The target is a MerR-family helix-turn-helix regulatory protein from Flavobacteriaceae, and the sequence used here may represent a single domain of it. The site is mostly helical, with an adjoining strand and loop, and it mixes aromatic and aliphatic side chains with charges of both signs.

Target sequence: METKYRISIHDFCKNYQVDEVFVSHFIEAKIIQIKKEGGRNLITEHHFLKLEKMVRLHQDLGINLEGLEAISHLLNRVENMNEELQYLRNRLQLYE

The binder is a nanobody of 118 residues. Numbering runs sequentially along each chain and follows no antibody scheme.

Starting nanobody sequence: EVQLVESGGGLVQAGGSLRLSCAASGSTYRSSYMRWYRQAPGKQRELVASILSIGVTDYVDSVKGRFTISRDNAENTLYLQMNSLKPEDTAVYYCWDYRTLLFDSSYWGQGTQVTVSS

Folding the sequences together gives this model.
């Protein structure tokens, strides 16, 4: 994890007009990783963008919490596959 | 399709100030994450500053205390206030916009030239 941002869950929820209980679910379910230090939460860029995606999928597409959990799992699998593909391409050192 | 247009660049003497703007058009979806990059001739494009949708910022060490990134989510506009400019700040400055939907997208502006004379 390269860059961590200090964020307020309250400010995030106010900005996106979403219930704090809804967002807290993803943190408690460990779908979104946040580390607490002092009165602030540290989040990586990757996990911040994932949190925004979950909120937008809920608000724009009406996907419920169970659906978002399934989507999160699938997105992790796709990310892992893409990383493996990039690794293999680098090992092959192909041009074009 | 999102289009980004930078403005506010120009020629300024060392110690001076400039305010860059980047207007985003073509989508009603709010940007998730915006950055300023810069590229001096013969060098790689480098990150200058970042701002999350909720206003949390980060800066490269060389500009901390001199530059301020901000955004107006209602206007879909990104700003960079550049104070105490130095000749080494001379570069083309690029706006970068990242949007997360079902599929993620990123967009670059065309760039605006900033030239700081001694």
């Amino acid at each position: 994890m390269e860059t961590k941002y200090r964020i307020s869950i309250h400010d995030f929820c106010k900005n996106y007009q979403v219930d704090e209980v809804f967002v807290s679910h993803f943190i408690e379910a460990k779908i979104i990783q946040i580390k607490k230090e002092g009165g602030r939460n540290l989040i990586t860029e990757h996990h911040f963008l994932k949190l925004e995606k979950m909120v937008r999928l809920h608000q724009d597409l009406g996907i419920n919490l169970e659906g978002l959990e399934a989507i999160s799992h699938l997105l992790n699998r796709v990310e892992n596959m893409n990383e493996e593909l990039q690794y293999l391409r680098n090992r092959l050192q192909l041009y074009e | 399709e999102v289009q980004l247009v930078e403005s506010g660049g120009g020629l300024v003497q060392a110690g001076g100030s400039l305010r860059l703007s980047c207007a985003a058009s073509g989508s009603t979806y709010r940007s998730s994450y915006m950055r300023w990059y810069r590229q001096a001739p013969g060098k790689q494009r480098e990150l200058v500053a970042s701002i999350l949708s909720i206003g949390v910022t980060d800066y490269v060490d060389s500009v901390k205390g001199r530059f301020t990134i901000s955004r107006d989510n209602a206007e879909n506009t990104l700003y960079l206030q550049m104070n105490s400019l130095k000749p080494e700040d001379t570069a083309v400055y690029y706006c970068w916009d990242y949007r997360t939907l079902l599929f993620d997208s990123s967009y670059w502006g065309q760039g605006t030239q900033v030239t700081v004379s001694s």

All structures and binding outcomes here are computed, and none is measured. Each round alters the parent sequence, meaning the best design so far, and is judged against it.

## Round 1: Y33H

In the binder's CDR1, Y33 hydrogen bonds to target Y5 and E45 and rests against E45 and L49. Y33H is predicted to weaken binding, and the parent sequence is kept. The variant cannot be placed reliably on the target, so its contacts are unknown. A smaller, more polar ring may be a poor partner for the nonpolar side chain of target L49.

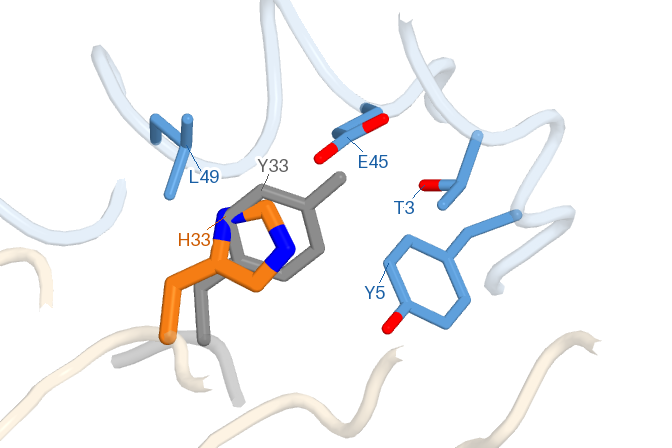
Y33H is shown near target Y5, E45 and L49, with the old side chain in gray, the new one in orange and target residues in blue. Only one of the repeated predictions is pictured each time, with dashes for its possible hydrogen bonds; a bond that most other predictions lack is treated as absent in the text.

## Round 2: T100E

T100 in the binder's CDR3 lies against target K53 and hydrogen bonds to it, while also making a backbone hydrogen bond with target R56. With T100E, computed binding goes down, and the change is dropped. No dependable binding mode emerges. Glutamate might seem a match for these basic residues, but the position may need the compact shape of threonine more than it needs a charge.

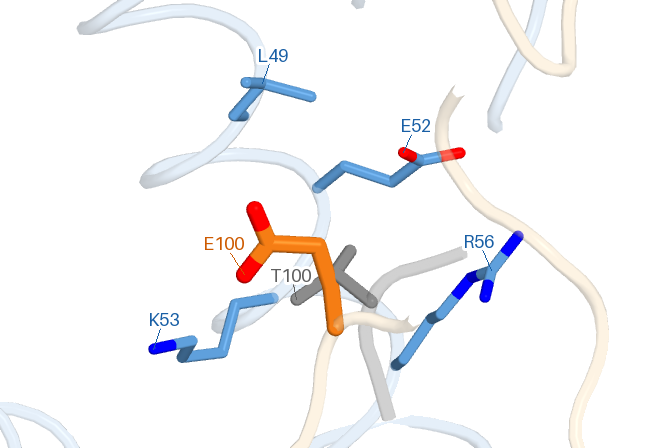
T100E is shown with target L49, E52, K53 and R56.

## Round 3: S53I

The binder's S53, in CDR2, hydrogen bonds to target Y16 and E52. Replacing it with isoleucine is predicted to be deleterious, so serine stays. The placement of the variant is uncertain. Isoleucine has no hydroxyl and probably forces nonpolar bulk between target groups that need hydrogen-bonding partners.

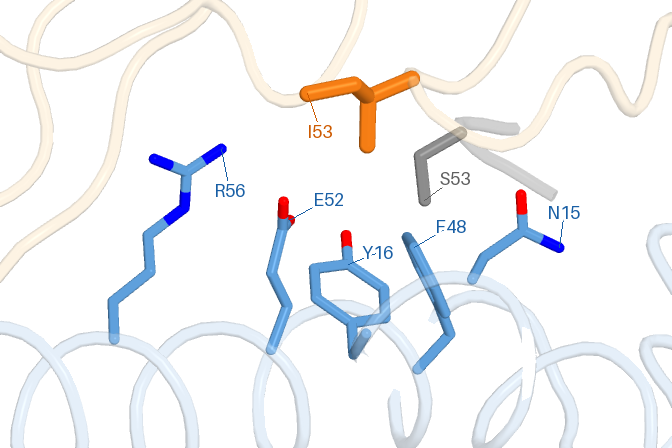
S53I is shown with target N15, Y16, F48, E52 and R56.

## Round 4: R30I+S32K

Both changes fall in CDR1. Binder R30 makes a backbone hydrogen bond with target R56, although their positive charges lie close together, and binder S32 hydrogen bonds to target E52 and R56. Computed binding goes down sharply, and neither change is retained.

The prediction settles on no reliable arrangement. Isoleucine removes a positive charge near target R56, but lysine introduces another where a small hydroxyl had fitted between acid and base. That is a plausible cause, though the effects of the two changes cannot be separated.

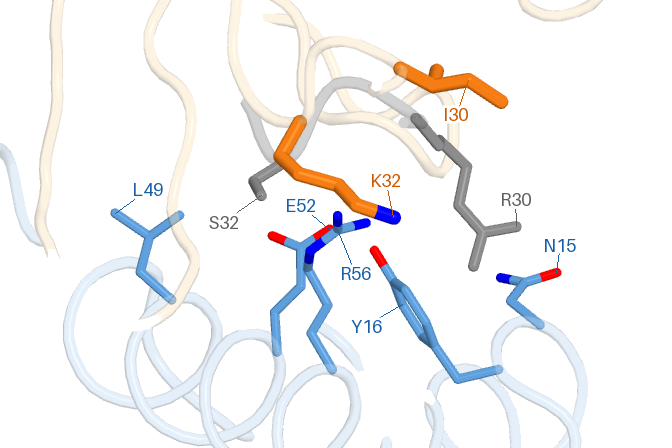
R30I and S32K are shown with target N15, Y16, L49, E52 and R56.

## Round 5: D58Y+T100D

Binder D58, in CDR2, only grazes target T3 and Y5, whereas binder T100 engages target K53 and R56. The pair is predicted to weaken binding and is discarded. Again the complex is too uncertain to yield contacts. The result agrees with round 2 in suggesting that an acid does not substitute for T100, but the added tyrosine could also be responsible.

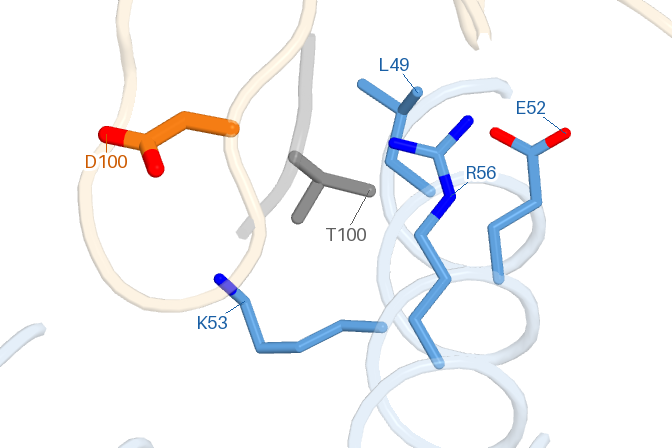
T100D is shown near target L49, E52, K53 and R56, with the variant superimposed on the earlier design's pose.

## Round 6: L101G

L101 in the binder's CDR3 contacts the target through a backbone hydrogen bond with K53. L101G is predicted to strengthen binding, and this variant becomes the parent sequence.

Glycine preserves the hydrogen bond. Elsewhere, binder D58 settles against target T3, and the charge of binder R30 is no longer close to target R56. The leucine side chain appears dispensable, and the wider range of backbone angles open to glycine may let the loop sit more comfortably.

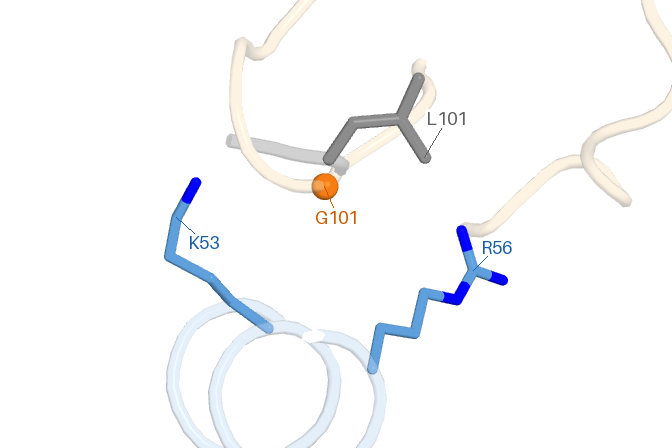
L101G is shown with target K53 and R56.

## Round 7: V56I

The binder's V56, in CDR2, leans on the ring of target Y5. Computed binding goes down with V56I, and the parent sequence stands.

Isoleucine still meets target Y5, but binder I54 loses target F12, binder D58 loses target T3, and binder R30 again approaches the like charge of target R56. The extra carbon seems to displace neighboring parts of CDR2, suggesting that there is little spare room here.

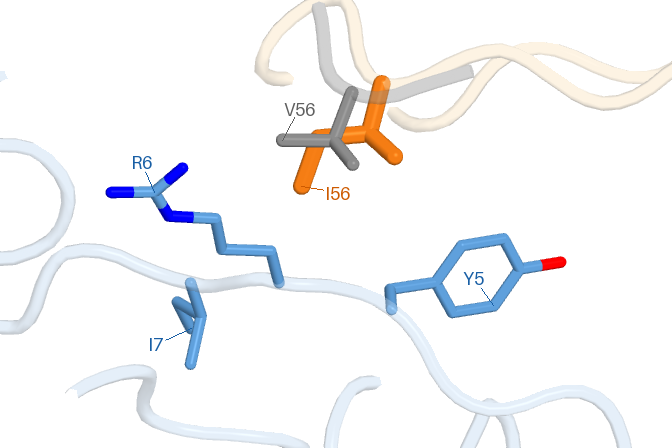
V56I is shown with target Y5, R6 and I7.

## Round 8: Y29F+L52M

Binder Y29, in CDR1, brushes target D60, and binder L52, in CDR2, sits against target Y5 and F48. Together these changes are predicted to be deleterious and are not carried forward.

F29 has no consistent contact, while M52 leaves target Y5 and touches I7, E45 and F48. Binder D58 gains a salt bridge with target R6. However, the hydrogen bonds from binder S32 to target R56 and from binder S53 to target E52 disappear, as does the salt bridge from binder R35 to target E45. Methionine may shift the loop enough to disturb these polar contacts, although this round does not isolate it.

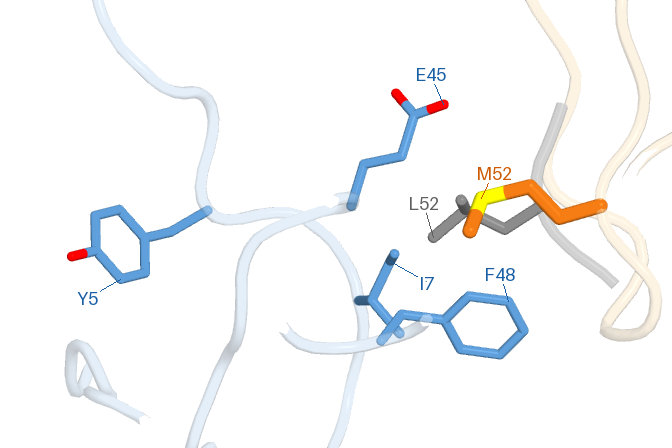
L52M is shown with target Y5, I7, E45 and F48.

## Round 9: L102I

In CDR3, binder L102 makes a hydrophobic contact with target L57. L102I is predicted to be neutral, and the parent sequence is unchanged. Isoleucine contacts target L61 instead, and binder R30 lies near the charge of target R56. Exchanging one leucine partner for another probably leaves the nonpolar packing about equivalent.

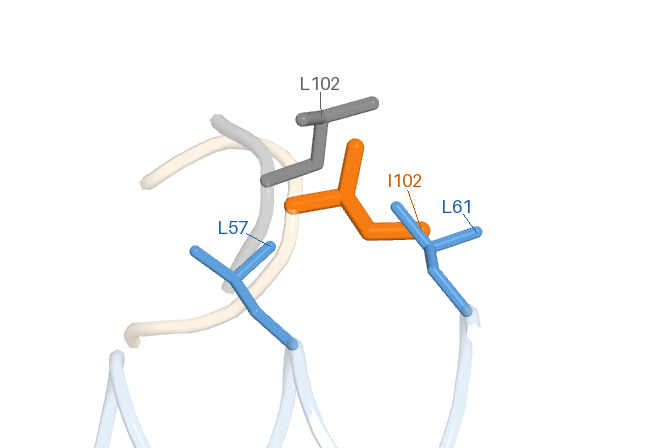
L102I is shown with target L57 and L61.

## Round 10: S32K+S50W

Binder S32 hydrogen bonds to target E52 and R56, and binder S50, in CDR2, hydrogen bonds to target Y5. Binding is predicted to weaken greatly, and both serines are kept.

No trustworthy model of the complex results. Each change puts a much larger side chain in place of a small hydrogen-bonding one, so crowding is a likely explanation. S32K is common to this round and round 4, which casts suspicion on it, but it is never tested alone.

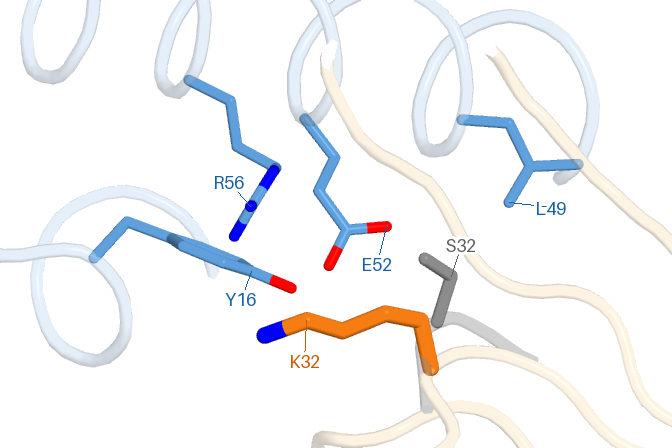
S32K is shown with target Y16, L49, E52 and R56.

## Round 11: Y33W+I54S

Binder Y33 contacts target Y5, E45 and L49, while binder I54, in CDR2, nestles among target I7, F12, N15 and F48. Computed binding goes down, and the pair is set aside.

W33 retains only target L49. S54 touches target F48 and makes a backbone hydrogen bond with N15, but loses I7 and F12. The salt bridge from binder R35 to target E45 and the contact of binder D58 with target T3 also go. Serine probably underfills a largely hydrophobic pocket, and tryptophan may crowd the region around target E45. Either could account for the result.

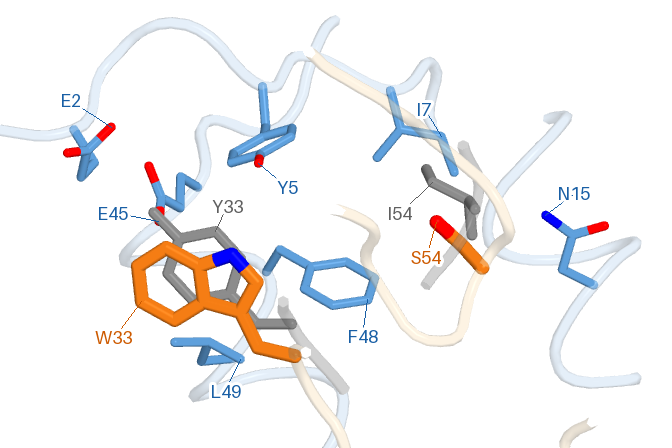
Y33W and I54S are shown with target E2, Y5, I7, N15, E45, F48 and L49.

## Round 12: L52V

Here binder L52, which contacts target Y5 and F48, is changed alone. L52V is predicted to weaken binding, so leucine remains.

Valine touches target E45 and F48 but not Y5. Binder T57 gains a backbone hydrogen bond with target R6, yet binder I54 loses target F12, and the same S32 and S53 hydrogen bonds break as in round 8. Since the longer methionine and shorter valine accompany similar losses, the shape of leucine appears to hold CDR2 in register.

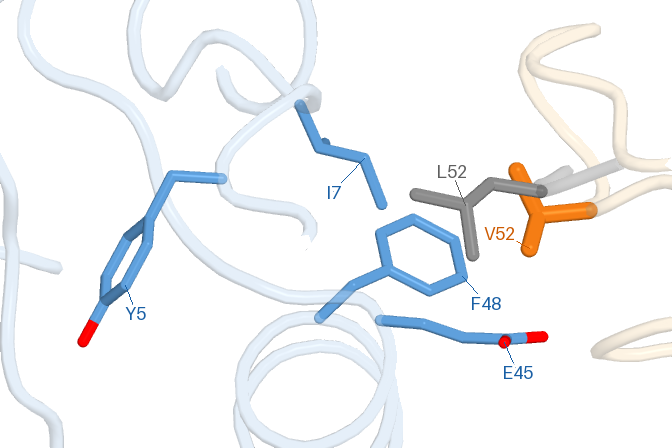
L52V is shown with target Y5, I7, E45 and F48.

## Round 13: Y33L+V56A

Binder Y33 hydrogen bonds to target Y5 and E45 and lies against E45 and L49, and binder V56 also touches target Y5. Computed binding goes up by a large margin, and both changes enter the parent sequence.

L33 keeps the packing with target E45 and L49 without the hydrogen bonds, and A56 still reaches target Y5. Binder L102 gains contact with target L61. Binder R30 is once more near the charge of target R56, so that proximity is evidently tolerable.

The tyrosine hydrogen bonds thus seem unnecessary, and an aliphatic side chain may fit better than any of the rings tried at position 33. Alanine may relieve the crowding suggested by V56I. Neither change can be credited individually.

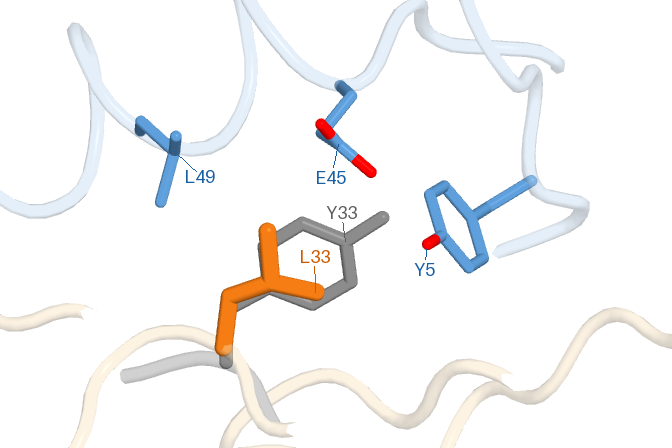
Y33L is shown with target Y5, E45 and L49.

## Round 14: Y29F

In the current parent sequence, binder Y29 rests against target R56. Removing its hydroxyl leaves computed binding about the same, and the change is not adopted.

F29 makes no persistent contact, binder R30 and S32 lose their hydrogen bonds with target R56, and binder T100 trades target L49 for E52. The contacts do not explain why these losses cost so little. The result does make L52M the likelier cause in round 8, although the parent sequence differs.

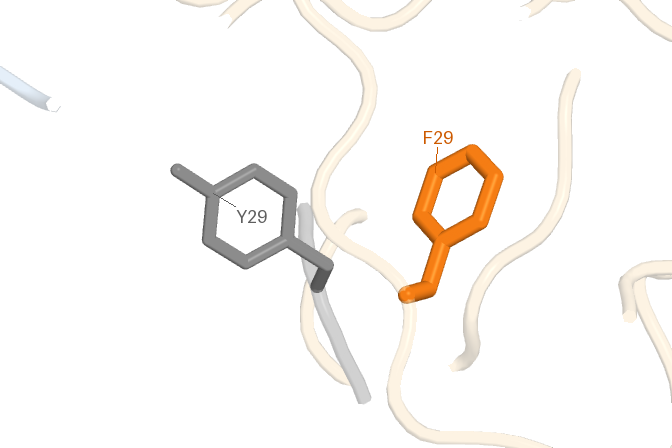
Y29F is shown with the old binder superimposed on the new pose, and no target residue is close enough to be drawn.

## Round 15: T100W

Binder T100 now contacts target L49 and K53, hydrogen bonds to K53 and has a backbone hydrogen bond with R56. T100W is predicted to be deleterious, and threonine is retained.

Tryptophan spreads across target K53, R56 and L57 but forms neither hydrogen bond. Binder G101 loses its backbone bond with target K53 and binder L102 loses target L61, although binder S50 gains a hydrogen bond with target Y5. The large ring probably pushes CDR3 out of place. Together with the acidic variants, this points to a need for a small, uncharged polar residue.

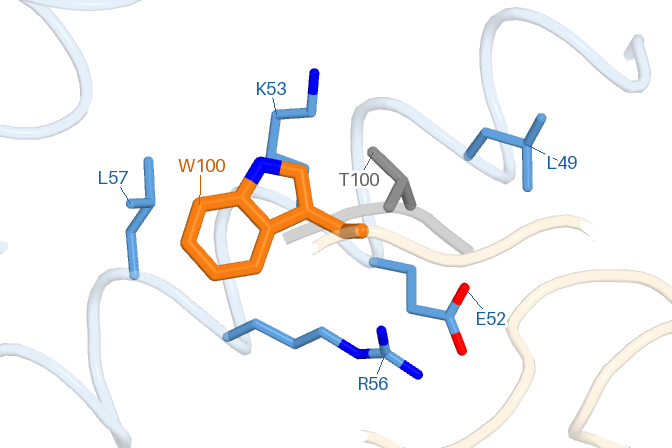
T100W is shown with target L49, E52, K53, R56 and L57.

## Round 16: S105K

The binder's S105, in CDR3, has no lasting contact with the target. S105K is predicted to be neutral and is not carried forward.

Lysine likewise stays clear of the target, which probably explains the outcome. Elsewhere, binder R30 forms a salt bridge with target D60, binder L102 touches target L57, and binder T100 exchanges target L49 for E52, with no net predicted benefit.

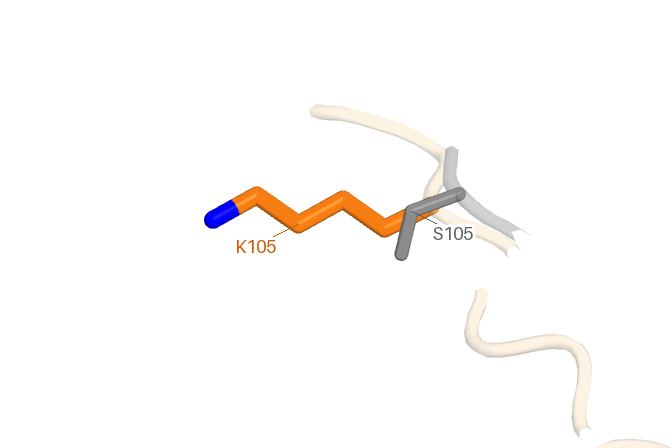
S105K is shown with no target residue near enough to be drawn.

## Final design and target preferences

The best design is that of round 13, carrying Y33L+V56A+L101G. It is predicted to bind much more strongly than the starting nanobody, and its modelled interface is of moderate confidence.

Final nanobody sequence: EVQLVESGGGLVQAGGSLRLSCAASGSTYRSSLMRWYRQAPGKQRELVASILSIGATDYVDSVKGRFTISRDNAENTLYLQMNSLKPEDTAVYYCWDYRTGLFDSSYWGQGTQVTVSS

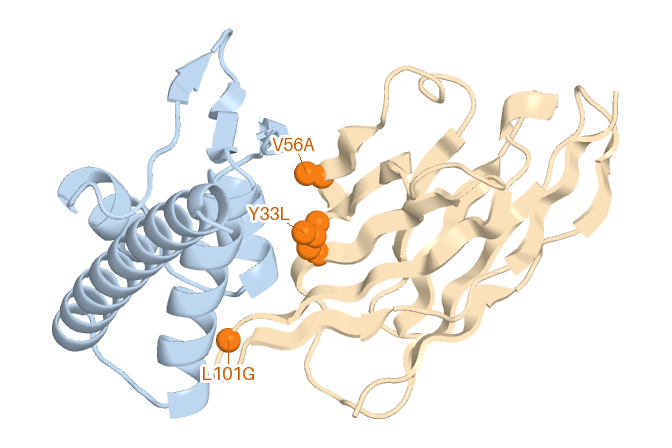
The whole final complex is shown with the target in pale blue, the binder in pale orange and side chains that differ from the start as orange spheres.

The predictions favor aliphatic side chains of closely matched size on the target's hydrophobic surface. In the binder, these are L52 against target Y5 and F48, I54 among target I7, F12 and F48, and L33 beside target L49, with the small A56 next to target Y5. Leucine or isoleucine serves at binder position 102, near target L57 and L61.

On the polar surface, they favor small hydroxyl residues: binder S32 at target E52 and R56, binder S53 at target Y16 and E52, and binder T100 at target K53. Glycine suits binder position 101, where the backbone makes the contact. Binder R35 and D104 form salt bridges with target E45 and K53, respectively, and binder Y98 touches target L49, although none of these is varied.

The predictions disfavor acids or tryptophan at binder position 100, isoleucine at 53 or 56, histidine at 33 and either replacement tried for L52. On the evidence of paired changes only, they also disfavor lysine at 32 and serine at 54. Overall, they favor trimming side chains while preserving the central contacts over adding bulk or charge.